# Substitutions in a nanobody against an SCPU domain protein

The target was a spore coat protein U (SCPU) domain-containing protein from Pseudomonadota.

Target sequence: MKTRNHVQRSFKFALASALALGGLVIGADSQAAQATGTFAVGGTVAAACTIEGTPLAFGETINALGGNVDATSVLTATCTNGSPYTIGLNAGATPGATVTTRQMTHSNGTARLNYTLSTIASGGVNWDDIGGTTVAGDTGNGAGQLFTVYGRIPSGQTSAIAGVYSDTITATIDF

Starting nanobody, numbered sequentially along the chain: QVQLVESGGGLVQPGRSLRLSCAASGYTFTSGRRAWYRQAPGKQRELVASILNSGTAYYADSVKGRFTISRDNGKNTVYLQMNSLKPEDTAVYYCNVGAGGYWGQGTQVTVSS

Modelled complex:
Amino acid sequence: MKTRNHVQRSFKFALASALALGGLVIGADSQAAQATGTFAVGGTVAAACTIEGTPLAFGETINALGGNVDATSVLTATCTNGSPYTIGLNAGATPGATVTTRQMTHSNGTARLNYTLSTIASGGVNWDDIGGTTVAGDTGNGAGQLFTVYGRIPSGQTSAIAGVYSDTITATIDF
Amino acid sequence: QVQLVESGGGLVQPGRSLRLSCAASGYTFTSGRRAWYRQAPGKQRELVASILNSGTAYYADSVKGRFTISRDNGKNTVYLQMNSLKPEDTAVYYCNVGAGGYWGQGTQVTVSS
């Protein structure tokens, strides 16, 4: 409802000849009546997320006969404010590995080295794939939100041979 | 704010079916991961099924082929169709939204003759 359907609340007079005629100088709104209309303005902001990560490096001088070797990396999720999201980590690129049996592959293509990725602390709760039991996430705030990836090479891998081991993890963000 | 309400639980005989529902309210987005977990007496809570925003579904091995998770984003509701129920499916079933964020109160499913 609007300003002009109802009465103007004032008598305004242009003081002119009104009095000369008992005439009211009606300060007539020669500006006339007003009318208003409305039109809709709208749009939709779609939820969006990006995810980026730093490498997780266990180091160059791993002693597989020694104790556990721990390392971390950081994932940064940037999601639309208010959009909840979930982050899963796949099993990596090593054939036959699962999210609970992750392995890096030696540069010779055949030797393996076990490692784990955890959500809270090295050797802790496994970071599952996007459909799994234990995944990470938060609600977007329009800025980067940090998630530490906790890596561990468990001790006792006495069959590990010397050389370079690697794997590639795909992080998936579902929003 | 966010409330998850499970329904559809009950007592049924082995081999029968139940359909669980979980309606979400106060949640401003209809996207994101939905999941069903269950907890039997004396056991840890376990994932039963999850469904991504894309519609891709995942299942625990113990329920594959018998249970189906689905979602209706228009009603902000997730479902669990449970067929060929077995006594070992007896548990409280919880729905979950997000990564550990929002949980329902649970609905009891009892499979017994």

Every structure and binding effect described here was predicted by computation, not measured.

## The CDR1 and CDR2 contacts

The first design changed the binder's phenylalanine 29 to alanine and asparagine 53 to isoleucine. In CDR1, Phe29 had rested on target Gly82 and Ser83; in CDR2, Asn53 had hydrogen-bonded to target Asp174 and Phe175. Judged against the starting parent, the pair diminished predicted binding. No reliable complex emerged, so the loss could not be traced to either substitution.

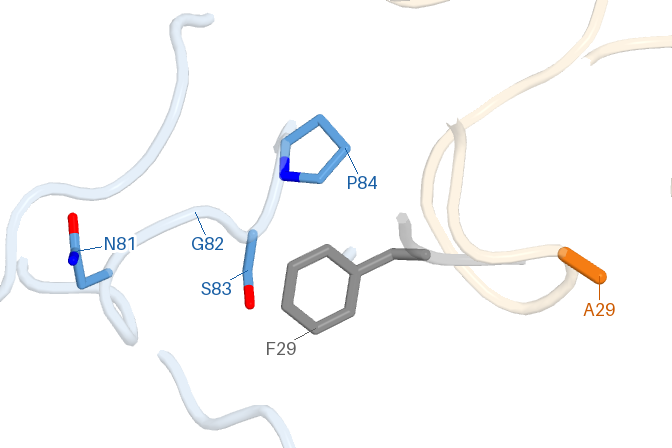
Phenylalanine 29 to alanine, laid onto the parent's pose, with the old side chain gray, the new one orange and target Asn81 through Pro84 blue. Throughout, dashed lines are the polar contacts of just the one model drawn; the discussion ignores those that don't recur across predictions.

Next came phenylalanine 29 to glutamine, with serine 54 to histidine at a CDR2 position that had grazed target Asp174. This variant was expected to bind about as well as the parent, which was retained. Gln29 lay against target Gly82 and Pro84, His54 stayed peripheral, and binder Ala99 lost target Val135. An aromatic ring at 29 seemed dispensable.

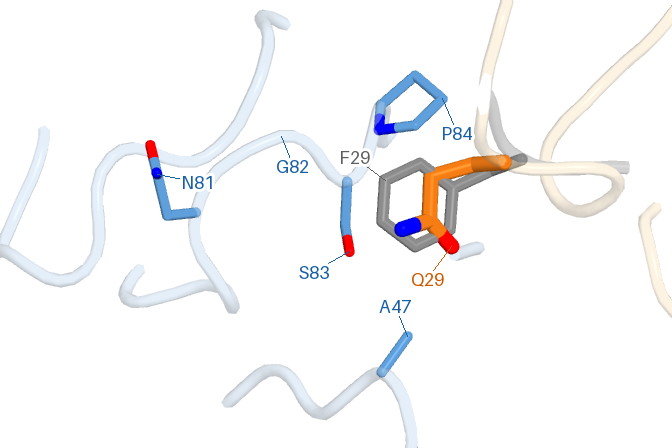
Phenylalanine 29 to glutamine, beside target Gly82, Ser83 and Pro84.

Glycine 32 to lysine was paired with alanine 99 to tyrosine. Gly32 in CDR1 had brushed target Asp174 and Phe175, while Ala99 in CDR3 had sat against target Val135 through Gly137. Predicted affinity declined steeply from the parent's. The binder could not be placed with confidence; either large side chain might have lacked room.

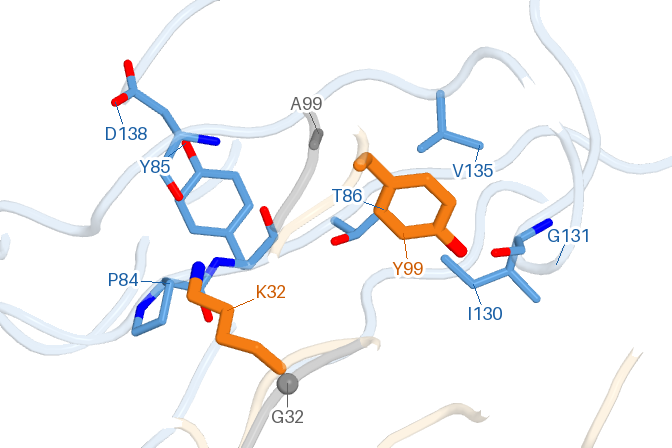
Alanine 99 to tyrosine and glycine 32 to lysine, on the parent's pose near target Thr86, Ile130 and Val135.

Glycine 32 to asparagine and asparagine 53 to isoleucine altered two residues that had faced target Asp174 and Phe175. The computed call was much weaker binding than the parent's. The pose was uncertain, but isoleucine cannot make a side-chain hydrogen bond, and a side chain at 32 may have crowded the loop.

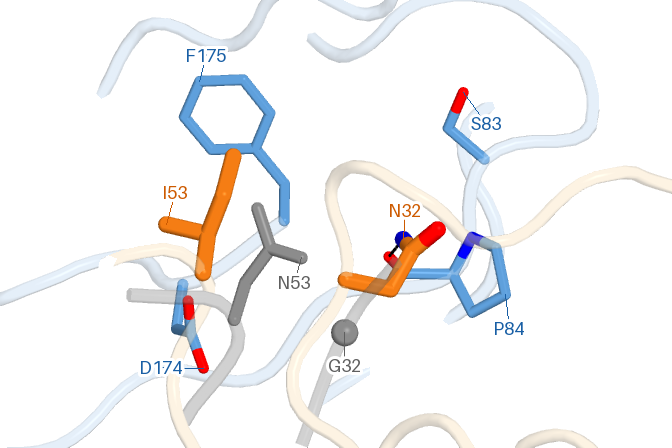
Glycine 32 to asparagine and asparagine 53 to isoleucine, with target Asp174 and Phe175.

Leucine 52 to phenylalanine changed a CDR2 residue nestled against target Ile130 and Asp174. Relative to the parent, it greatly diminished modelled binding. No dependable pose remained. Since both residues are hydrophobic, the likely trouble was the ring's size and rigidity.

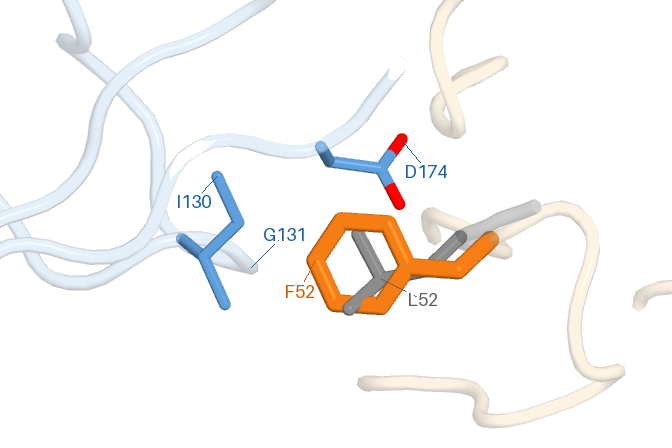
Leucine 52 to phenylalanine, on the parent's pose beside target Ile130, Gly131 and Asp174.

## The CDR3 and CDR1 contacts

In CDR3, glycine 98 to alanine came with glycine 101 to alanine. Gly98 had only skimmed target Thr86, and Gly101 had no lasting contact. The variant was predicted to bind better, and it became the parent. Ala98 now met target Pro84, while Ala101 still had no steady partner. The added packing may have helped, as may a stiffer loop from either substitution.

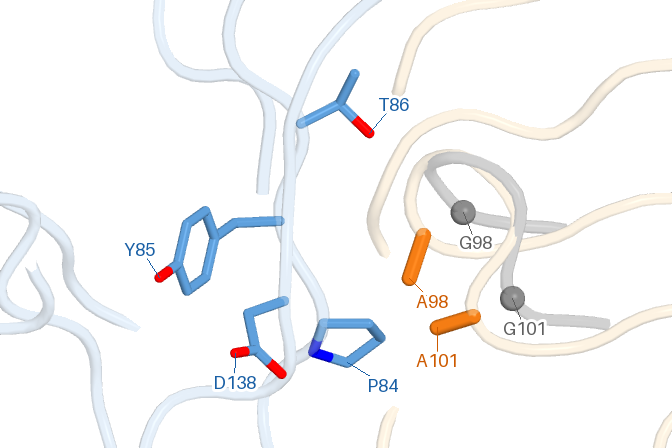
Glycine 98 to alanine and glycine 101 to alanine, with target Pro84, Thr86 and Asp138.

Arginine 33 to histidine was combined with alanine 98 to proline, at the new contact with target Pro84. Arg33 in CDR1 had lain on target Thr86, hydrogen-bonding to the backbone of target Ile130 and Gly132 and, through its own backbone, to target Asp174. Computed affinity fell far below the parent's, with no trustworthy pose. Histidine probably lacked arginine's reach, though proline could also have distorted CDR3.

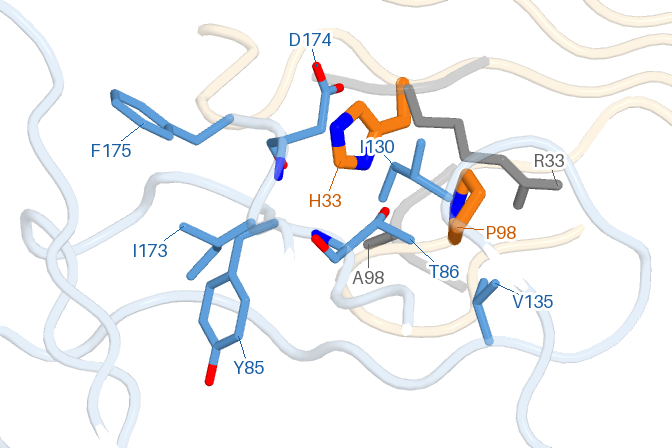
Arginine 33 to histidine and alanine 98 to proline, on the parent's pose near target Thr86, Ile130 and Asp174.

Tyrosine 27 to isoleucine replaced a CDR1 ring that had leaned on target Pro84. The prediction was improved binding, and the substitution was carried forward. Ile27 still touched that proline, while binder Phe29 lost target Gly82. These contacts did not explain the gain.

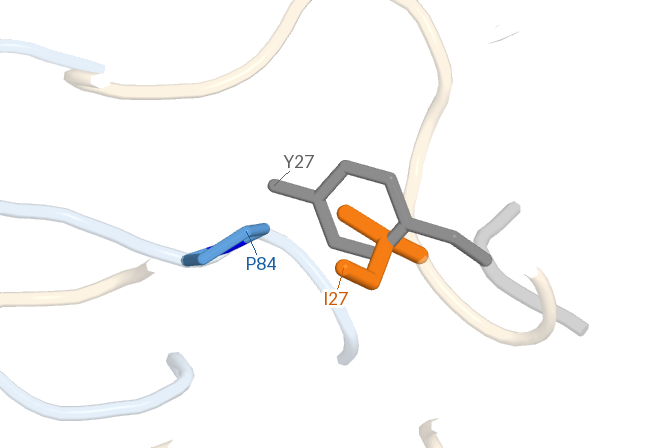
Tyrosine 27 to isoleucine, beside target Pro84.

## Around the target's C-terminus and Pro84

Glycine 32 to valine accompanied arginine 33 to glutamate. In this parent, Gly32 had shared a backbone-to-backbone hydrogen bond with target Phe175, and Arg33 had kept its network. Compared with the parent, the pair sharply diminished predicted binding. The model found no convincing arrangement. Glutamate cannot donate arginine's hydrogen bonds and might have been repelled by target Asp174, but valine could have contributed too.

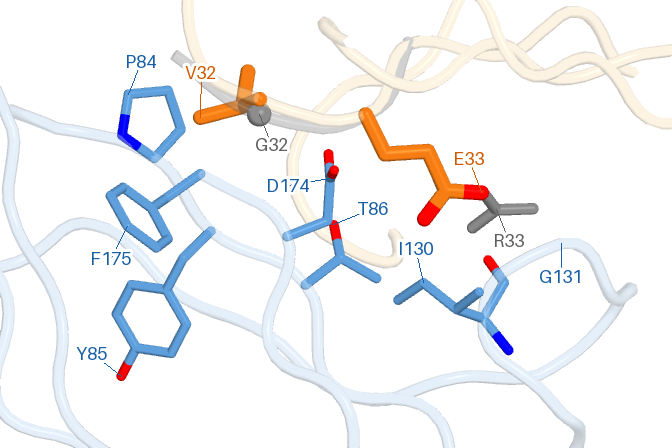
Arginine 33 to glutamate and glycine 32 to valine, on the parent's pose near target Ile130, Asp174 and Phe175.

Asparagine 53 to arginine was tried alone. Asn53 had packed against target Phe175 besides bonding to it and to target Asp174. The variant was expected to bind better and became the parent. Arg53 lost that packing, but its backbone still bonded to the aspartate and its side chain to the phenylalanine's backbone. Binder Phe29 also gained target Thr80 and Ser83. A positive charge plausibly suited this acidic end of the target chain.

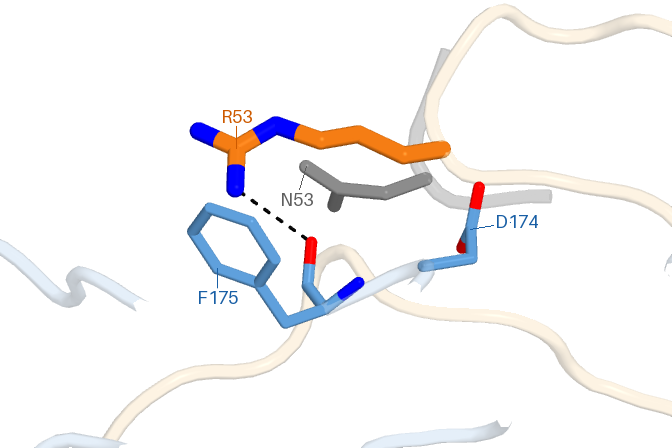
Asparagine 53 to arginine, beside target Asp174 and Phe175.

Phenylalanine 29 to methionine was joined by valine 97 to tryptophan. Phe29 had by now touched target Ala46, Ala47, Thr80 and Ser83, and Val97 in CDR3 had touched target Pro84. Modelled affinity declined from the parent's. Met29 kept only target Ala47 and Ser83, while Trp97 stayed on the proline. Binder Ala99 gained target Gly137, but binder Ala98 and Tyr102 lost target Asp138 and Thr139, respectively. Thinner CDR1 packing or a displaced CDR3 could have been responsible.

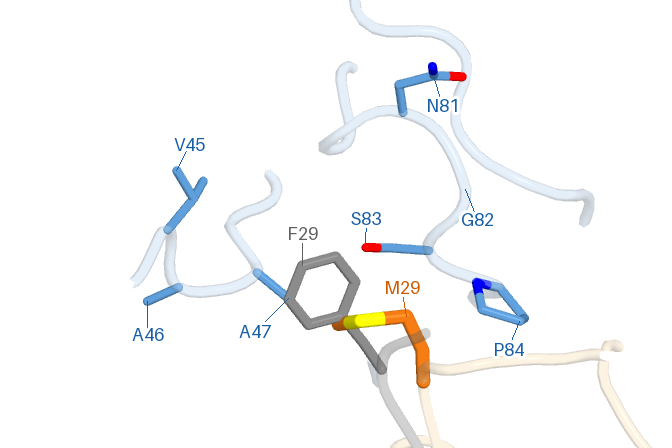
Phenylalanine 29 to methionine, with target Ala46, Ala47 and Ser83.

Glycine 32 to leucine came with arginine 53 to tyrosine. Gly32 had lightly touched target Asp174 and Phe175, the hydrogen-bond partners of binder Arg53. The computed call was greatly weakened binding relative to the parent. Without a credible pose, crowding at 32 and loss of charge at 53 both remained possible causes.

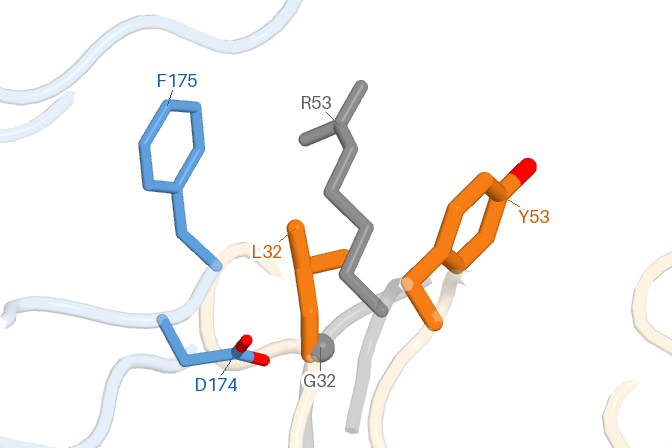
Arginine 53 to tyrosine and glycine 32 to leucine, on the parent's pose beside target Asp174 and Phe175.

Arginine 33 to serine and alanine 99 to tyrosine followed. Arg33 had bonded to target Ile130, Gly132 and Asp174, and Ala99 had rested on target Val135 and Ala136. This variant was predicted to be far less able to bind than the parent. Its placement was unresolved; serine was probably too short, tyrosine too bulky, or both.

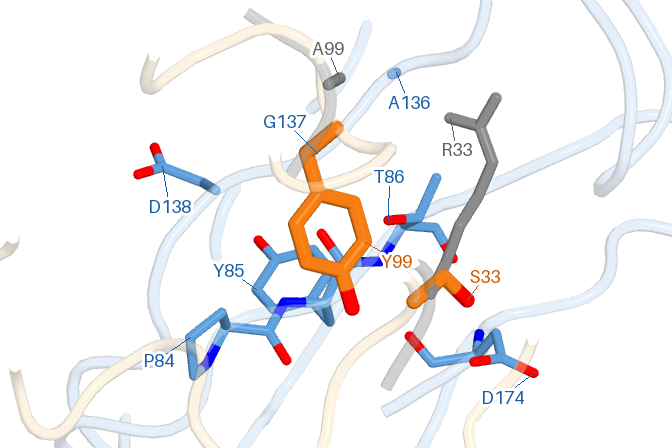
Alanine 99 to tyrosine and arginine 33 to serine, on the parent's pose near target Thr86, Ala136 and Asp174.

## The edges of the interface

In CDR1, threonine 30 to isoleucine was paired with serine 31 to tryptophan. Thr30 had made no consistent contact, and Ser31 had just reached target Phe175. Predicted affinity improved over the parent's, and both substitutions were kept. Neither new residue engaged the target more closely. Binder Arg33 gained target Val135, whereas binder Phe29 lost target Ala47 and Thr80, and binder Tyr102 stopped packing against target Thr139. The loop may have settled differently, but the contacts gave no clear explanation.

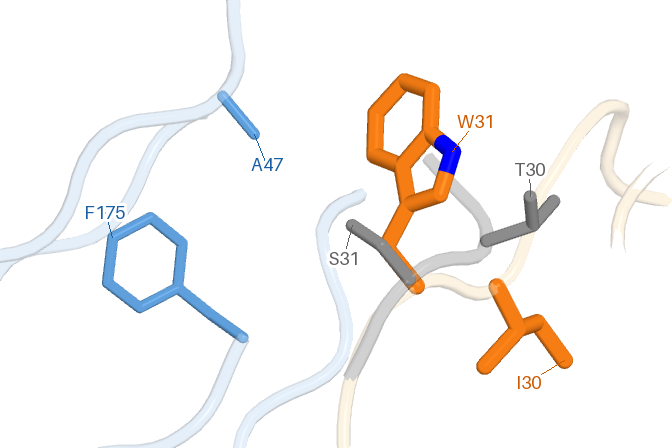
Serine 31 to tryptophan and threonine 30 to isoleucine, with target Ala47 and Phe175.

Isoleucine 27 to alanine came with valine 97 to leucine. Ile27 had only grazed target Gly82 in this parent, and Val97 had sat on target Pro84. The pair conferred essentially no change in modelled binding, so the parent stayed. Both contacts persisted, suggesting some latitude in aliphatic size at these positions.

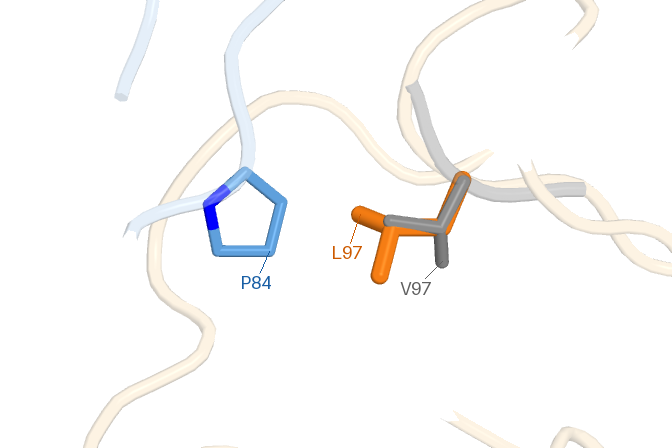
Valine 97 to leucine, beside target Pro84.

Tyrosine 58 to tryptophan was combined with tyrosine 102 to valine. Tyr58 in CDR2 had covered target Gly131, and Tyr102 in CDR3 had hydrogen-bonded to target Thr139. The prediction was much weaker binding than the parent's. Trp58 kept its contact, but Val102 scarcely reached the threonine. Binder Arg33 lost target Val135, although binder Gly32 gained a backbone hydrogen bond with target Phe175. Losing the hydroxyl at 102 was a plausible cause, but could not be separated from the larger ring at 58.

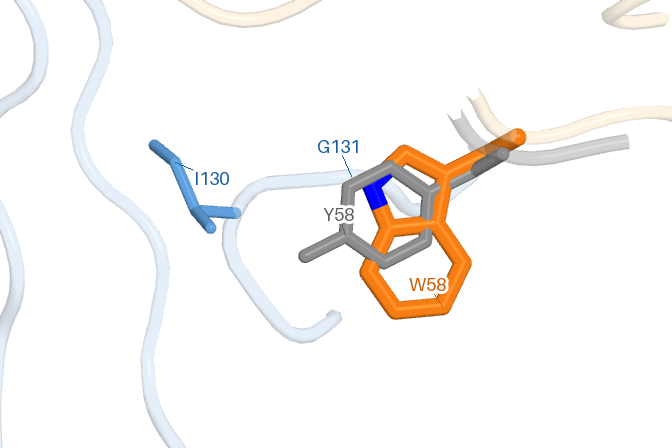
Tyrosine 58 to tryptophan, beside target Ile130 and Gly131.

## The whole interface

The best design carried Ile27, Ile30, Trp31, Arg53, Ala98 and Ala101. It was predicted to bind far better than the starting nanobody, through a confidently modelled interface.

Final sequence: QVQLVESGGGLVQPGRSLRLSCAASGITFIWGRRAWYRQAPGKQRELVASILRSGTAYYADSVKGRFTISRDNGKNTVYLQMNSLKPEDTAVYYCNVAAGAYWGQGTQVTVSS

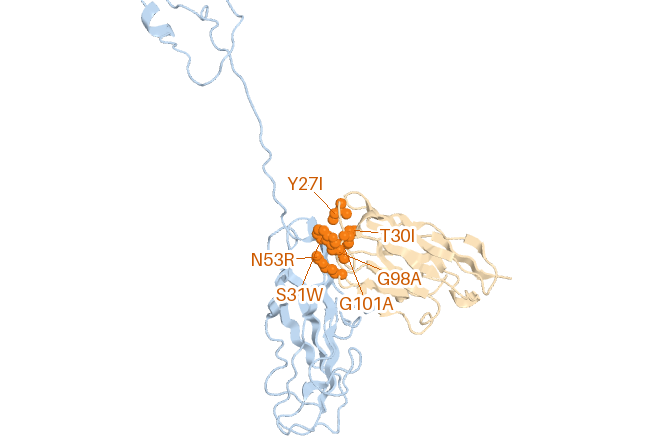
The final complex, with the target pale blue, the binder pale orange and the side chains that differ from the start as orange spheres.

The predictions favored a binder that gripped the backbone of the target's Ile130 to Thr133 loop, whose glycines leave the main chain accessible. Binder Arg33, Tyr37 and Ser50 supplied hydrogen bonds there, while binder Leu47, Leu52 and Tyr58 supplied packing; positions 37, 47 and 50 were never varied. They also favored a positive hydrogen-bond donor at binder position 53, facing target Asp174 and Phe175. In CDR3, they favored an aliphatic residue at 97 on target Pro84, small alanines at 98 and 99 against target Pro84, Asp138, Val135 and Ala136, and Tyr102 reaching target Thr139.

The clearest thing to avoid in the binder was phenylalanine at 52. Every design that replaced Gly32 or Arg33, put tyrosine at 99, or put isoleucine or tyrosine at 53 also lost predicted affinity, as did the one replacing Tyr58 and Tyr102. Those warnings all came from paired substitutions, so each residue's share remained uncertain.